Design review of a minibinder against a Streptococcus phage protein

The target was a phage protein from Streptococcus.

Target sequence, possibly one domain of the protein: MRFADRVDLVAVTKERYDPDLGEYVGKDEQSLRVPAYVMDMSLDRQKLVYGEFKKDTKTVFLKRKPSFVFSKILYKGKPYKVTAEKQSDTVFYLEGDDSLG

Starting minibinder: SEEEEIKELFRLFLKLLDILEAQGKKDYVEKLVKYMRLFLAILDGEEDEEEEEDEEEFRRFMRELSRENPDFRRFFELMEKLIRRARERRRSQ

Predicted structure:
Amino acid sequence: MRFADRVDLVAVTKERYDPDLGEYVGKDEQSLRVPAYVMDMSLDRQKLVYGEFKKDTKTVFLKRKPSFVFSKILYKGKPYKVTAEKQSDTVFYLEGDDSLG
Amino acid sequence: SEEEEIKELFRLFLKLLDILEAQGKKDYVEKLVKYMRLFLAILDGEEDEEEEEDEEEFRRFMRELSRENPDFRRFFELMEKLIRRARERRRSQ
């Protein structure tokens, strides 16, 4: 099966401060698990896309055009940022978003 | 092996996208992505009748590009090989 990988397309709504509660609310995560093909990004492509070499970069090819806007992708439980430079509606460049601090 | 051929196909696909983008041929980029999706649907056995018309259009598109660039020729040849094998496999079952 060519789309043997699974990724989660995640839309994260920014938190809003609720003055009535005195806290941030409305952090919603909507996700959709979809079939995909995930590849490591070549050094040449890293240089083209980012202007430098980066660790843990991926190119992902989705089986279908996504039906909602998403801000990050989870692959094998690890979060990835979607770079602002897009190839198409179904091909995305990812950079690892492992915030340890 | 077939797995290695498919990995090579994806590698060529991404290289060809970079070439077309560098040439400013955005409509060709979208066509190449569309036909890669068609190919993968064929490999998964998810063909339908509309895809036959798209397949003929794709073959014309790739033949023209293959004349000028050997990477497009290799991509097209590899894709055709894999499609033929997948379809033959289904007929024998």

All structures and binding outcomes described here came from computed models of the complex and their scoring, not from measurement.

1. D18N weakened predicted binding relative to the starting design. The mutation replaced an aspartate in the binder's first helix with a neutral amide of similar shape. Neither sequence could be placed reliably on the target, so no contact explained the difference. The starting sequence remained the working design.

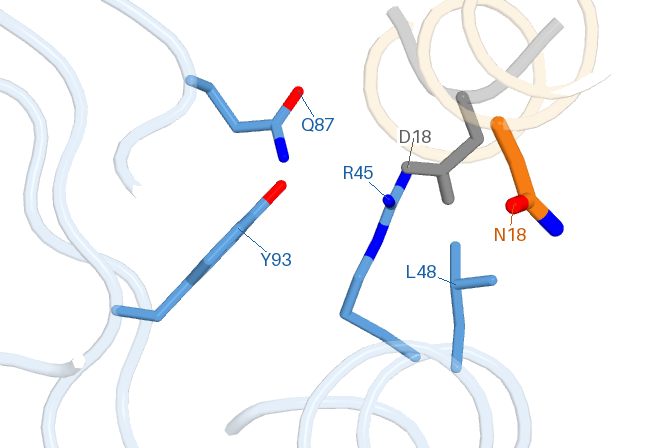
D18N is shown with target Arg45, Leu48, Gln87 and Tyr93, with the old side chain gray, the new one orange and target residues blue, as in all close-ups. In every panel, a dashed line is a polar contact in that particular model; the discussion ignores those that don't recur across predictions.

2. F10I made the binder less likely to bind, by the model. This first-helix position stayed hydrophobic but traded a flat aromatic ring for a smaller, branched side chain. The binding mode was uncertain before and after, which left the cause open, and Phe10 was retained.

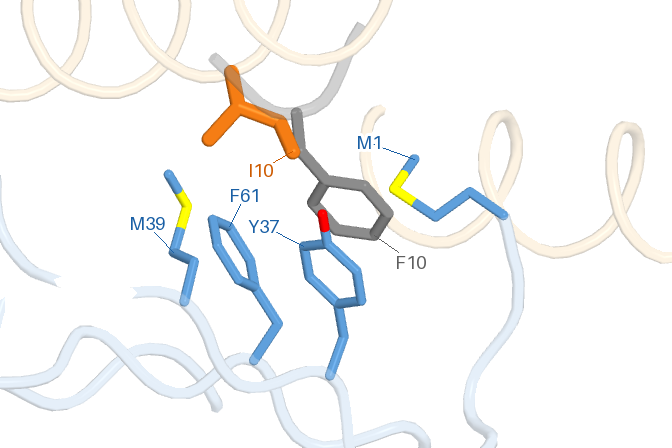
F10I is shown with target Met1, Tyr37, Met39 and Phe61.

3. D18S/R37K/L43I was inferior by the score and was set aside. It removed a negative charge from the first helix and made conservative exchanges in the second, one basic and one aliphatic. With no dependable model of either complex, the loss could not be traced to a contact or to any one mutation.

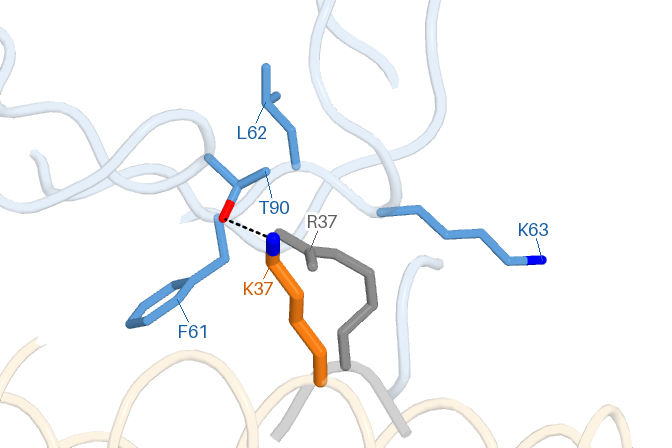
R37K is shown with target Phe61, Leu62, Lys63 and Thr90.

4. With E46S, predicted binding was weaker. A small neutral side chain replaced a glutamate in the acidic loop after the binder's second helix. The charge may have been useful, but the binder's position was too uncertain to identify a partner for it. Glu46 stayed.

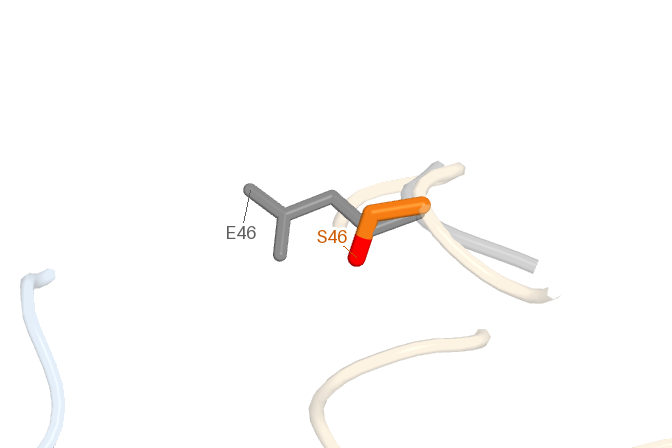
E46S is shown with the old binder laid onto the new pose and no target residue near enough to draw.

5. D44S left predicted binding about the same. Removing this carboxylate from the second helix had no evident effect in a binder that still lacked a well-defined place on the target. The mutation was not carried forward.

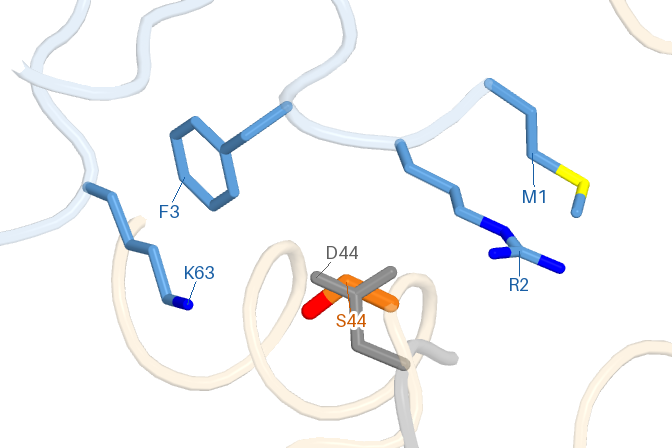
D44S is shown with target Met1, Arg2, Phe3 and Lys63.

6. E21K strengthened predicted binding, and the model now placed the binder with confidence. Lys21, in the binder's first helix, formed a salt bridge with target Glu85 and a hydrogen bond to target Gln87. In that arrangement the original glutamate would probably have faced a like charge, so the reversal plausibly turned a repulsion into an attraction. This variant became the working design.

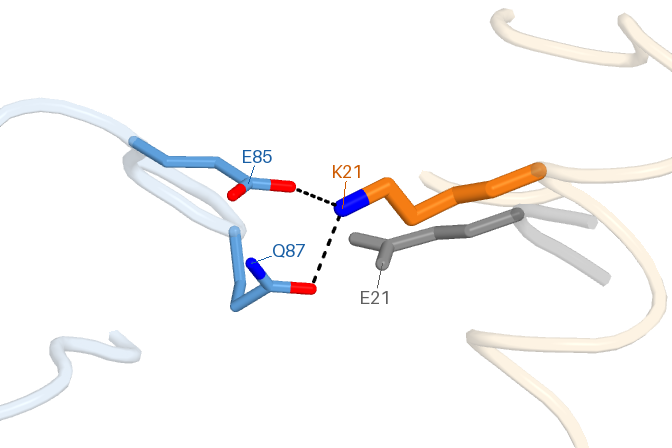
E21K is shown with target Glu85 and Gln87.

7. By the model, F13L/L14E/V29L was less likely to bind than the working design. Binder Phe13 had rested against target Phe61 and Val91, while binder Leu14 had lain against target Thr59 and shared a backbone hydrogen bond with target Arg45. Val29, in the binder's second helix, had only grazed target Gln87. The variant had no reliable placement and was dropped. Losing a ring and adding a charge beside the hydrophobic face of the target's strands were plausible causes, though neither was tested alone.

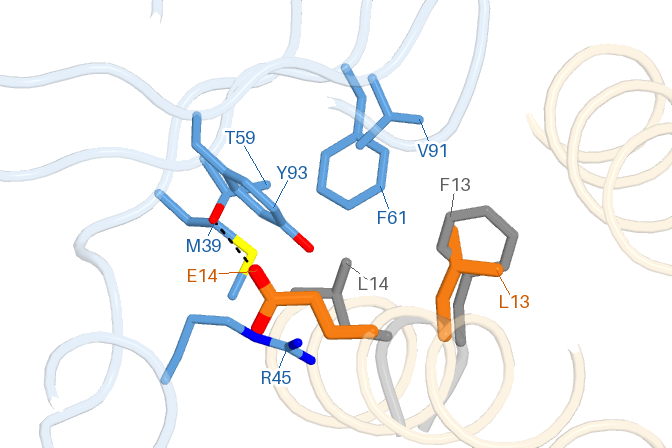
L14E and F13L are shown with target Met39, Arg45, Thr59, Phe61, Val91 and Tyr93.

8. F10L/D18M/R89L gave weaker predicted binding and was not kept. In the working design, binder Phe10 sat against target Tyr37, Met39 and Phe61, and binder Asp18 formed a salt bridge with target Arg45. Arg89, in the binder's fourth helix, lay near the like charge of target Arg2. After the mutations the binding mode became uncertain. Any relief of that repulsion may have been outweighed by loss of the aromatic ring, the salt bridge or both.

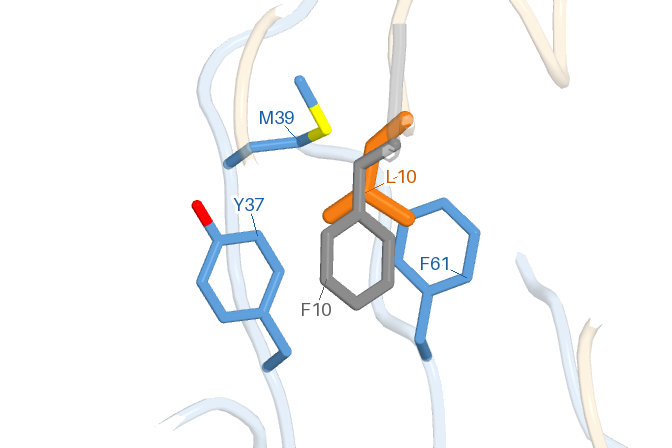
F10L is shown with target Tyr37, Met39 and Phe61.

9. E2A/L14R/R37K was far inferior by the score. Binder Glu2 had paired with target Arg2, binder Leu14 had contacted target Arg45 and Thr59, and binder Arg37 had leaned on target Thr90. The model could not settle the variant on the target. Removing an acid from one target arginine while bringing a positive charge toward another would be expected to hurt, but the individual effects were not separated. The working design was unchanged.

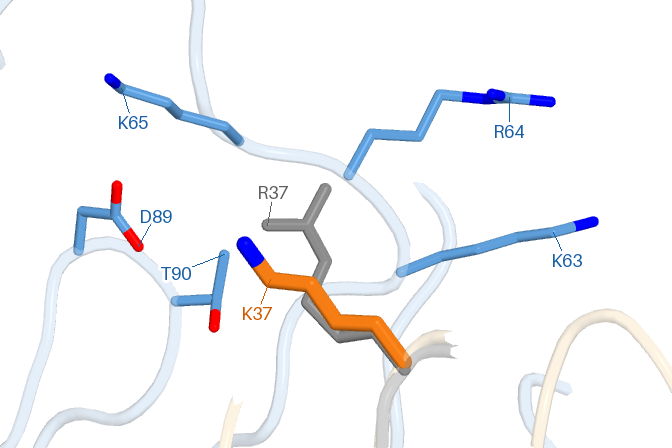
R37K is shown with target Lys63, Arg64, Lys65, Asp89 and Thr90, with the variant laid onto the earlier design's pose.

10. K34S/R37A/L43A was more likely to bind, by the model, and became the working design. All three mutations shortened side chains in the binder's second helix. Position 34 had no consistent target contact before or after. Ala37 brushed target Lys63 where Arg37 had rested on target Thr90, and Ala43 kept only a trace of the leucine's contact with target Arg2. Elsewhere, target Gln87 gained packing from binder Leu17 and a hydrogen bond from binder Asp18. Binder Phe10 and Val33 lost contact with target Met39 and Ser88, respectively, and binder Glu46 lost its salt bridge to target Arg64. Less bulk and positive charge near a basic target surface may have let the helices settle differently, although no single mutation could be credited.

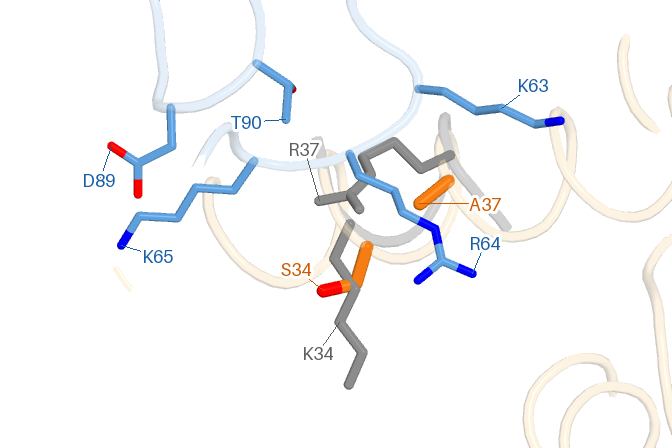
R37A and K34S are shown with target Lys63, Arg64, Lys65, Asp89 and Thr90.

11. K21N was about level with the working design by the score. Binder Lys21 had lain along target Gln87 and hydrogen-bonded to both its side chain and its backbone, whereas the shorter asparagine kept only the side-chain bond. A neutral polar group therefore seemed adequate here, but without a gain the working design retained lysine.

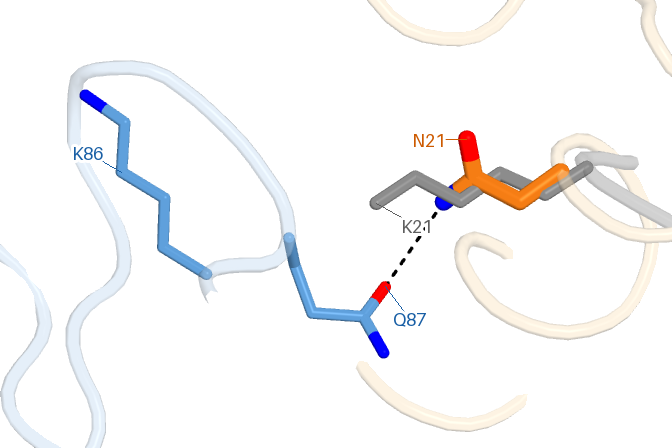
K21N is shown with target Lys86 and Gln87.

12. L40D made predicted binding far stronger. Leu40, in the binder's second helix, had packed against target Phe3 and Lys63. Aspartate preserved those contacts and added salt bridges to target Arg2 and Lys63, along with packing against Arg2 and hydrogen bonds to it involving the backbone of each partner. Binder Glu46 gave up its own salt bridge to target Lys63. The likely reason for the gain was that a short carboxylate could satisfy neighboring positive charges and a backbone donor, where leucine offered only a nonpolar surface. Asp40 joined the working design.

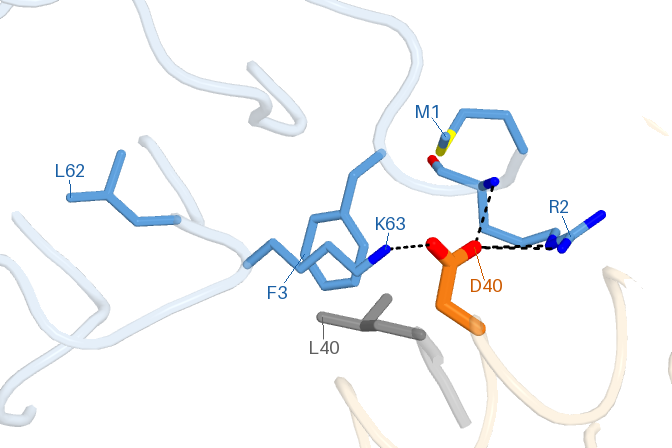
L40D is shown with target Met1, Arg2, Phe3, Leu62 and Lys63.

13. I6Y was inferior by the score. Ile6, early in the binder's first helix, had fitted against target Arg2 and Tyr37, but tyrosine kept only the contact with Arg2. The longer, flat side chain apparently matched this spot less well than the compact, branched one, and Ile6 was retained.

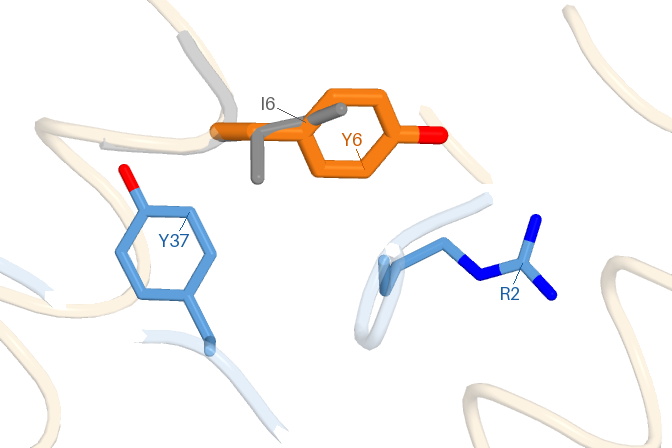
I6Y is shown with target Arg2 and Tyr37.

14. K21N, now made in the design carrying Asp40, gave stronger predicted binding and was carried forward. This time binder Asn21 hydrogen-bonded to both the backbone and the side chain of target Gln87, as the lysine had, while binder Leu14 lost its packing against that residue. These contacts did not explain the gain, although a shorter side chain might hold the same bonds at a lower cost in flexibility. The contrast with variant 11 suggested that the mutation's value depended on the rest of the interface.

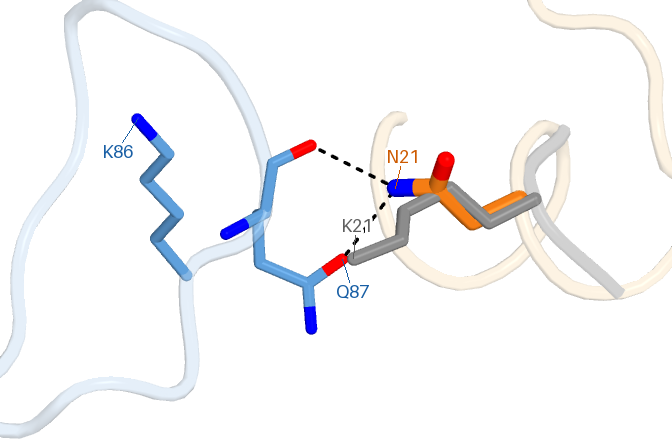
K21N is shown beside target Lys86 and Gln87.

15. The model rated R11W less likely to bind. Arg11, in the binder's first helix, had made only glancing contact with target Met39, and tryptophan packed against it more fully. That added contact did not account for the result, and a large hydrophobic ring may simply have suited this peripheral position poorly. Arg11 stayed.

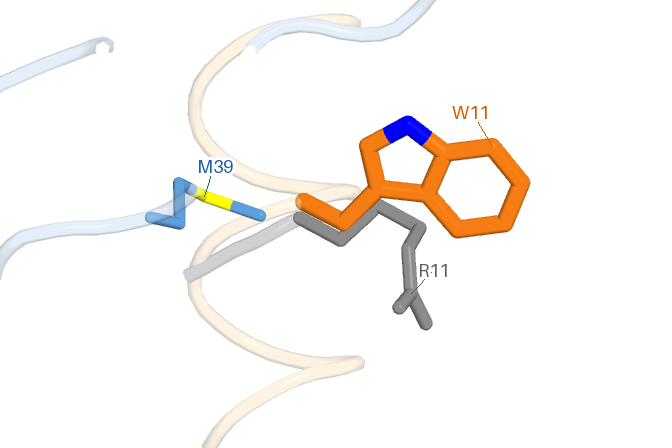
R11W is shown with target Met39.

16. Predicted binding was weaker with D40M, which was not adopted. Binder Met40 nestled against target Phe3, Ala36, Leu62 and Lys63, but made none of the aspartate's salt bridges or hydrogen bonds. Target Arg2 also lost packing from binder Ile6 and Phe39 and its salt bridge with binder Asp44. New packing of binder Leu14 against target Thr59, and of binder Phe39 and Ala43 against target Phe3, did not compensate. Together with the leucine comparison, this suggested that the polar network around position 40 mattered more than added hydrophobic contact.

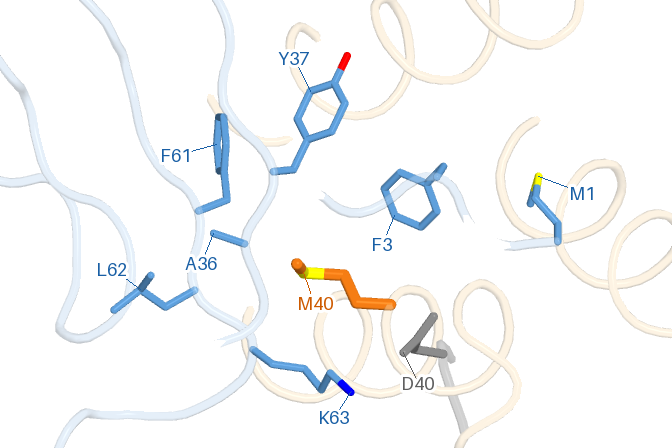
D40M is shown with target Met1, Phe3, Ala36, Tyr37, Phe61, Leu62 and Lys63.

The best design overall was variant 14, which differed from the start by E21N/K34S/R37A/L40D/L43A. Its predicted binding was far stronger than that of the starting design, and its interface was modelled with confidence.

Final sequence: SEEEEIKELFRLFLKLLDILNAQGKKDYVEKLVSYMALFDAIADGEEDEEEEEDEEEFRRFMRELSRENPDFRRFFELMEKLIRRARERRRSQ

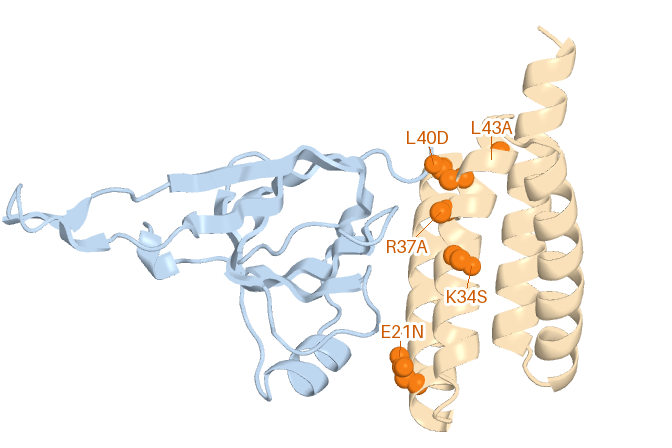
The whole final complex is shown with the target pale blue, the binder pale orange and the side chains that differ from the start as orange spheres.

The predictions favored a binder whose second helix brought acidic side chains to the target's basic N-terminal region and nearby Lys63. The clearest preference was at binder position 40, where aspartate bridged target Arg2 and Lys63 and outperformed both leucine and methionine. Binder Asp44 added a salt bridge to target Arg2 and a hydrogen bond to the backbone of target Met1, though its only test, made before the binding mode was defined, showed no effect. Around them, binder Val33, Ala37 and Phe39 rested on target Thr90, Lys63 and Arg2, respectively. Small neutral residues at binder positions 34, 37 and 43 were favored as a group.

On the first helix, the predictions favored a hydrophobic stripe of binder Ile6, Phe10, Phe13, Leu14 and Leu17, laid across target Tyr37, Phe61, Val91 and their neighbors. Polar residues finished that stripe: binder Asp18 paired with target Arg45, and both Asp18 and Asn21 hydrogen-bonded to target Gln87. Position 21 appeared to need a hydrogen-bond donor, with lysine preferred to glutamate, and asparagine preferred to lysine once Asp40 was present.

By the model, the things to avoid in the binder were an acid at position 21, a hydrophobic residue at 40, and bulky aromatics at 6 or 11. Charged residues at 14, removal of the rings at 10 and 13, and loss of the acid at 18 also accompanied weaker predicted binding, though that evidence came from combined mutations or uncertain structures.